Researcher: An aspartate sits among serines and lysines at this site on the BRCT domain of DNA ligase from Protochlamydia amoebophila. Facing it is a 94-residue minibinder.

Target: FTNHAFQGKIFVLTGSLEHYTRQSAASLIKERGGKVSDSVSRKTNYVVAGAEPGSKLDKARTLGIPVLNEKEFISLCH

Starting binder: SLSLRERLERFADRFEAAKDENKRDDTYSDLVFYMDELGVDVPVDPQESKKYLLKVIAERLGAEKVLAEELEKVKGKPITLKEFFKILRKILNN

In silico complex, binder last:
């Protein structure tokens, strides 16, 4: 059974999530057809921000990219 | 204004001085953003982006031979952030 919820979607992860490592969050994205990038760009569809997010959050705000907290991210996974 | 070499040297210095993985990750992300602002079309895939950025940087700084030697050492393996900045520093010292 293949999950395509994130097909064509590019994510950037920043900060520390409460219930997932960056690696396990990246796996959730990839399992659903999404891609994970190391940097924010105009190609980015979502930024997932945990605790102590760095400059990636600032860049998302500058480019108008939606920022999700952990709860919002997990909600999209279902 | 700072030259490409000077800006990249500052990123390398910042990476080497960073005390945790989040600060190292931010340094790389900021370097990618800077290169994007210069008009470099950086790939989405993390490994492709690291390889392409090193290629572009080496070309612009005249260090293609240094890059070729360094890439041979990591052939067939993922380039980590530490490897990226290690190679970058060698390009800058060329």

How is each candidate judged?

Modeller: Structures and outcomes alike are computed, with each effect called from a prediction of the interface and nothing measured in a lab. Every candidate is made from the best binder so far, the template, and compared with it.

Researcher: What happens with F33N in the binder's second helix, together with L81K in its fifth?

Modeller: Predicted affinity rises, and both changes enter the template. F33 lies against target K59, whereas the smaller, polar N33 only grazes target S39, V40 and K59. L81 has no lasting partner, but K81 forms a salt bridge with the site's aspartate, D38. Elsewhere, binder N22 gains a hydrogen bond to target S16, while binder D30 and V42 lose their links to target K59 and K43, respectively. The new charge pair may help, though neither change is tested alone.

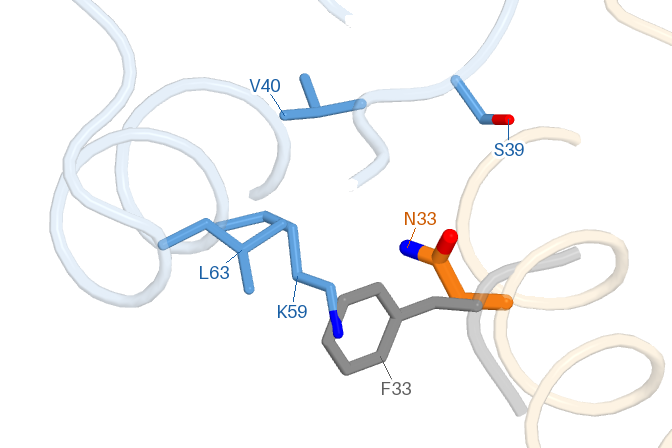
F33N beside target S39, V40 and K59, with the old side chain gray, the new one orange and target residues blue. Only one of the repeated predictions is pictured each time, with dashes for its possible hydrogen bonds; the text follows the consensus of the predictions, so the two can differ.

Researcher: And D25Y in the second helix, with K50R in the third?

Modeller: The pair is predicted to be severely damaging. In the template, binder D25 forms salt bridges with target R22 and K56, and binder K50 with target D38. The candidate cannot be placed reliably, so its contacts are unknown. Arginine keeps the positive charge while tyrosine removes the negative one, making D25Y the likelier cause.

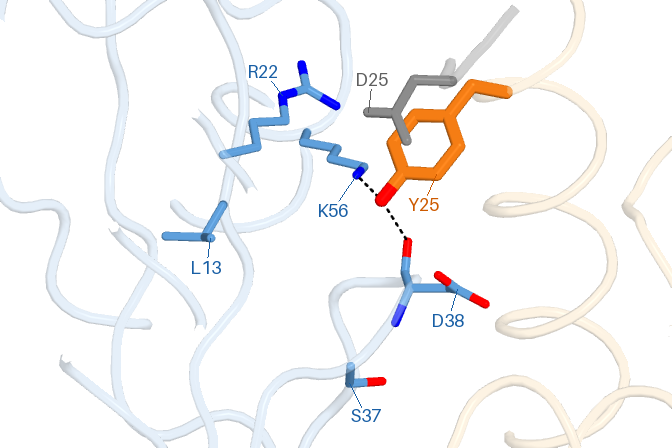
D25Y near target R22, D38 and K56.

Researcher: How about D25S with N33L?

Modeller: Predicted affinity falls steeply, and no trustworthy binding arrangement emerges. Serine lacks the charge that D25 offers target R22 and K56, and leucine puts a hydrophobic group where N33 brushes target S39, V40 and K59. Either change could contribute.

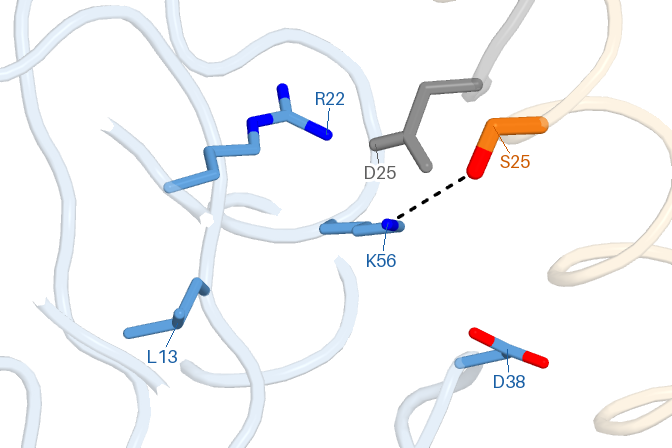
D25S with target R22, D38 and K56 nearby.

Researcher: What does N22D, in the second helix, do alone?

Modeller: It is predicted to destabilize the complex. Binder N22 hydrogen-bonds to target S16 and R22, while D22 forms a salt bridge with R22 and lets go of S16. An amide can both donate and accept hydrogen bonds, which may suit this spot better than an added charge.

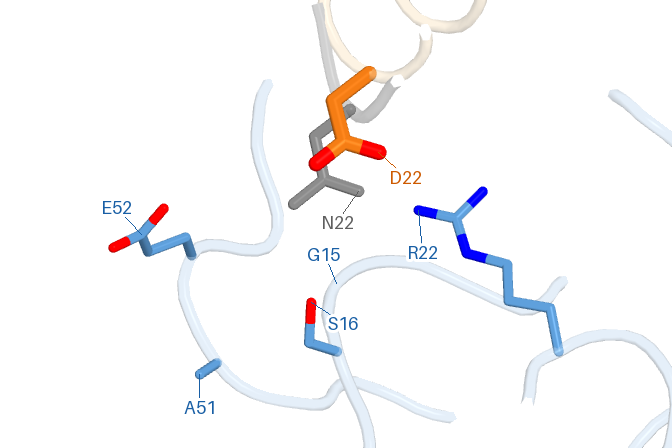
N22D among target G15, S16, R22 and E52.

Researcher: What about D25N with the loop change V44E?

Modeller: That is a large predicted loss, with no dependable structure of the complex. Asparagine keeps roughly the shape of D25 but cannot form its salt bridges. Binder V44 rests on target I10 and makes a backbone hydrogen bond to target S37, so glutamate would bring charge to a hydrophobic contact. The two effects cannot be separated.

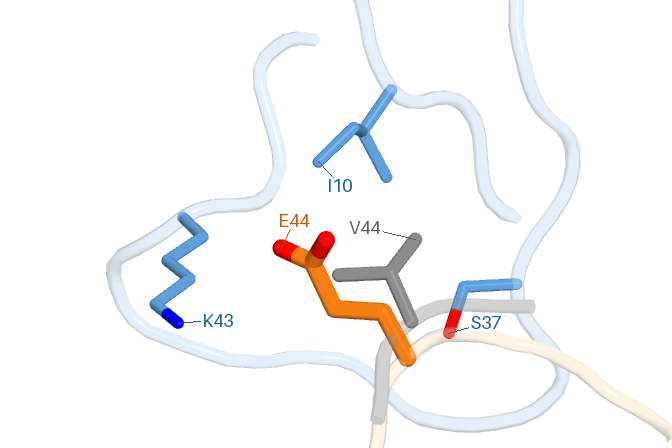
V44E beside target I10, S37 and K43.

Researcher: And D26Y, in the second helix?

Modeller: Predicted affinity decreases sharply. Binder D26 nestles against target G54 and hydrogen-bonds to the backbone of target S55. The candidate's placement is uncertain, but a short carboxylate is well suited to backbone NH groups at the start of a helix, where an aromatic ring probably fits poorly.

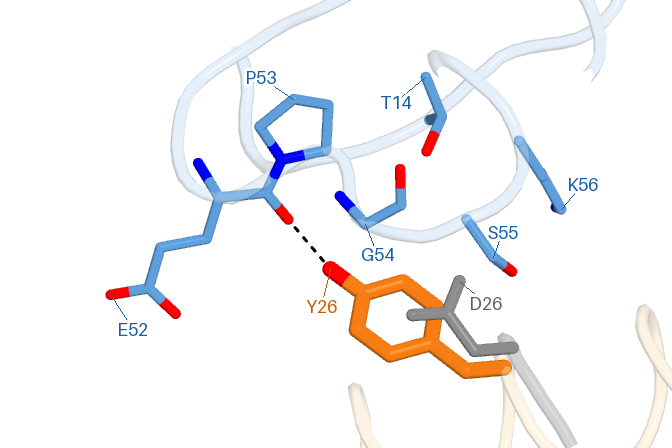
D26Y next to target G54, S55 and K56.

Researcher: Further along that helix, what comes of D36E?

Modeller: A predicted gain, so E36 joins the template. D36 makes no consistent contact, while the longer glutamate just reaches target V40 and S41. The reach may help, but so light a touch hardly explains the result.

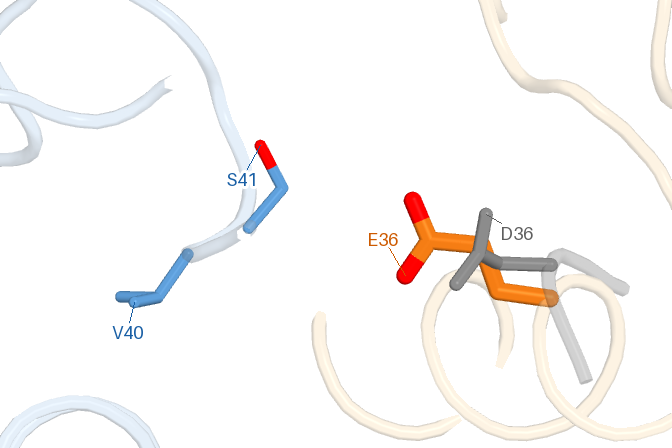
D36E near target V40 and S41.

Researcher: How do D20S, in a loop, and S29A, in the second helix, fare?

Modeller: They are predicted to stabilize the complex, and both are kept. Binder D20 sits near the similarly charged target E52, and S20, which has no regular partner, may relieve that repulsion. Binder A29 lies against target S39 and K56 just as serine does, and alanine generally favors a helix. The benefit could come from either.

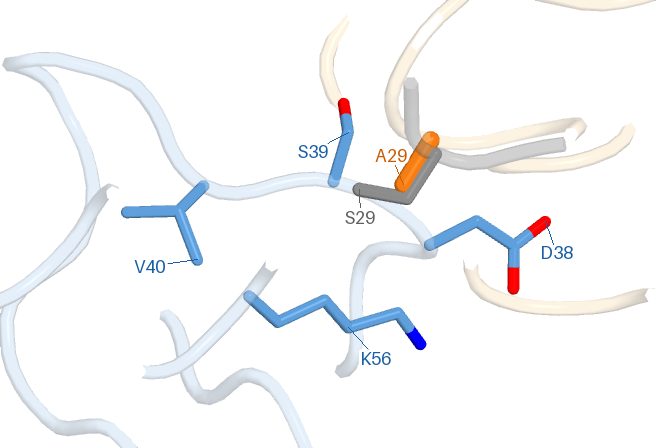
S29A beside target S39 and K56.

Researcher: What about A29Y with E36L?

Modeller: Predicted affinity falls a long way, and the binder finds no convincing position. Tyrosine may be too bulky for the space A29 occupies against target S39 and K56, but leucine also removes the acid near target V40 and S41, so the cause stays open.

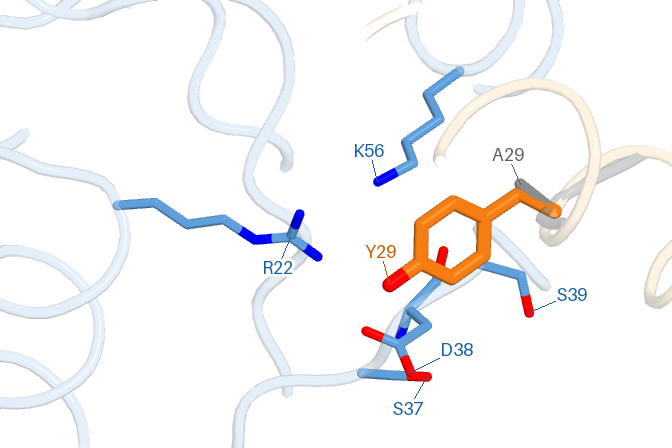
A29Y laid onto the earlier design's pose, near target D38, S39 and K56.

Researcher: And N33H, with E83I in the fifth helix?

Modeller: They are predicted to destabilize the complex greatly. In the current template, binder N33 hydrogen-bonds to the backbone of target V40 and leans on target K59. H33 stays against K59 and moves its hydrogen bond there, and binder E36 gains a salt bridge to the same lysine. Position 83 engages the target in neither form. Losing the backbone bond may matter, as might an effect of I83 on the binder's own fold.

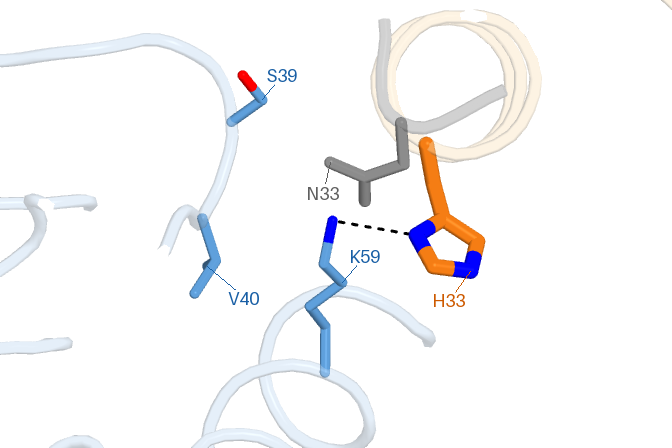
N33H with target S39, V40 and K59.

Researcher: What does D25W do by itself?

Modeller: It brings a large predicted loss. Tryptophan cannot replace the template's salt bridge from binder D25 to target R22, and the complex has no reliable geometry. This change is isolated, and it agrees with the paired candidates carrying tyrosine, serine or asparagine here. Their sizes vary widely, so the missing charge is the likely common cause.

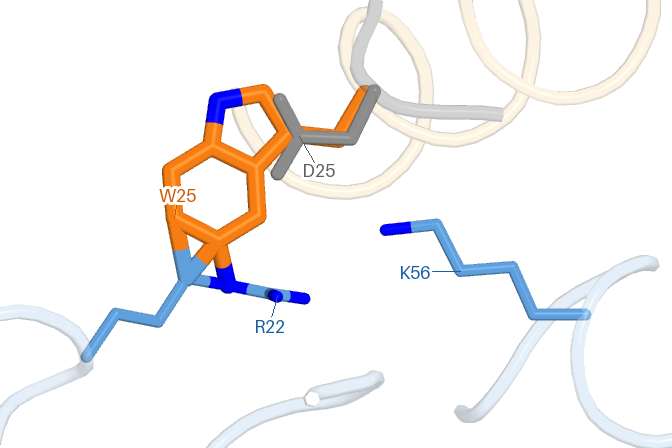
D25W beside target R22 and K56.

Researcher: How about Y28F and D30L, both in the second helix?

Modeller: Predicted affinity decreases. F28 keeps the tyrosine's contact with target D38, while L30 touches target S55 without the hydrogen bond that D30 makes. Other contacts shift: binder D26 gains a hydrogen bond to S55, for example, and binder D41 loses its salt bridge to target K43. The lost D30 bond is a plausible cause, though the missing tyrosine hydroxyl could also count.

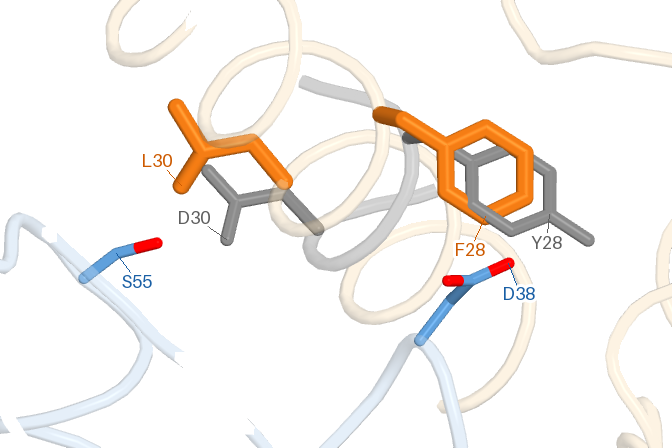
Y28F and D30L with target D38 and S55.

Researcher: What follows from D41E in a loop and P46D in the third helix?

Modeller: Together they are predicted to be highly damaging. E41 gives up the salt bridge to target K43. Binder P46 rests on target D38, and D46 adds hydrogen bonds to target S37 and the D38 backbone but puts acid beside acid. Despite gains elsewhere, binder A29 and V32 part from target S39, and binder V44 from target I10. Repulsion and lost contacts may outweigh the new bonds.

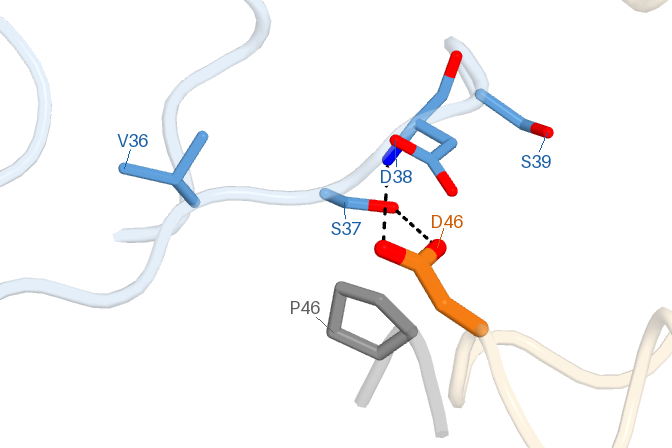
P46D alongside target V36, S37, D38 and S39.

Researcher: And Y28R with K50R?

Modeller: Predicted affinity falls heavily. Both arginines form salt bridges with target D38, where the template has the Y28 ring and the K50 bridge, but binder K81 loses its hold on that aspartate. Positive side chains may be crowding one acid, or the ring may be missed.

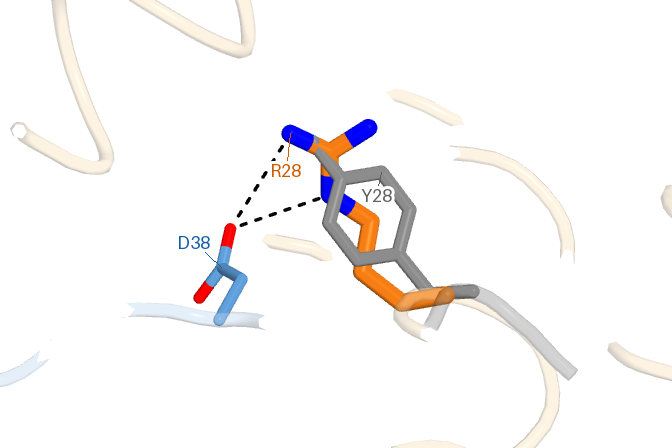
Y28R beside target D38.

Researcher: What about D30T alone?

Modeller: It is predicted to destabilize the complex strongly. Binder D30 hydrogen-bonds to target S55, which T30 merely skims. Some neighbors gain polar contacts, but binder A29, D41 and K81 lose contacts with target S39, K43 and D38, respectively. Threonine and leucine both forfeit this position's bond to S55, suggesting that it matters, though the contacts do not explain why this candidate suffers more.

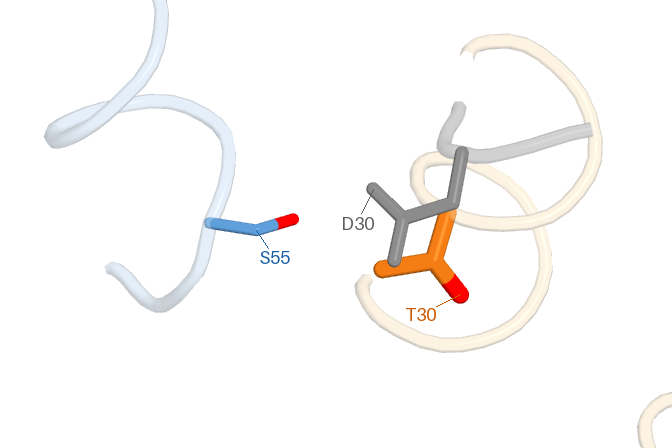
D30T next to target S55.

Researcher: And A68E, in the fourth helix?

Modeller: It is predicted to be tolerated, with essentially no difference, and the template keeps A68. Neither side chain has a persistent contact with the target.

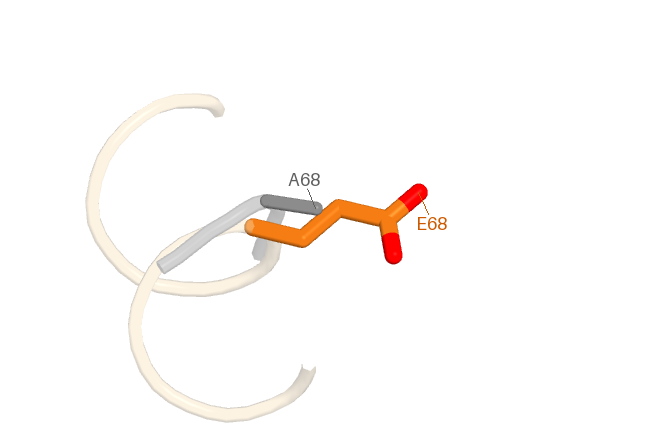
A68E, with no target residue close enough to be drawn.

Researcher: What happens with S49A and K50L, in the third helix?

Modeller: The pair is predicted to be advantageous and is carried forward. Binder K50 loses its salt bridge with target D38, and neither L50 nor either residue at position 49 settles against the target, so the contacts do not account for the gain. Binder K81 still pairs with D38, and alanine and leucine may steady the helix.

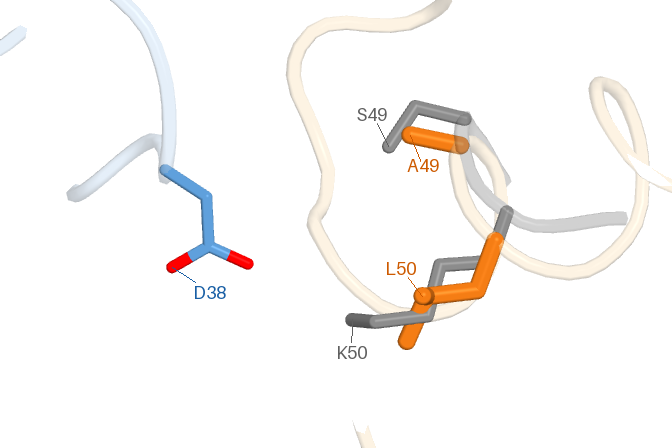
K50L and S49A, shown with target D38.

Researcher: Which design comes out best overall?

Modeller: That candidate, which carries D20S, S29A, F33N, D36E, S49A, K50L and L81K. It shows a large predicted gain over the start, and its interface is modelled with confidence.

Final binder: SLSLRERLERFADRFEAAKSENKRDDTYADLVNYMEELGVDVPVDPQEALKYLLKVIAERLGAEKVLAEELEKVKGKPITKKEFFKILRKILNN

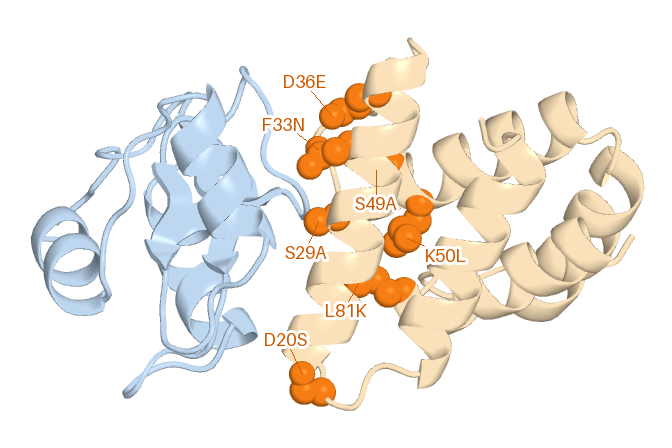
The whole final complex, with the target pale blue, the binder pale orange and side chains that differ from the start as orange spheres.

Researcher: So what does this target want from a binder?

Modeller: The predictions favor a helix bearing short polar side chains. Single changes give the clearest support to binder D25 as an acid for target R22, D26 against target G54 and the S55 backbone, D30 bonding to S55, and the N22 amide linking target S16 and R22. Glutamate is also preferred to aspartate at binder position 36.

With less direct evidence, they favor a small residue at binder position 29, asparagine at 33, and a neutral residue at 20 near target E52. Target D38 is served by the binder's Y28 ring, P46 and K81, with no need for the K50 salt bridge once K81 is present. Binder V32 and V44 supply hydrophobic surfaces for target S39 and I10, and binder D41 pairs with target K43.

The predictions argue against removing the acids at binder positions 25, 26 and 30. Paired changes also caution against bulk at 29, charge at 44, and either an acid or a cluster of arginines beside target D38. An added salt bridge is no assurance of higher predicted affinity, especially when it displaces an existing contact.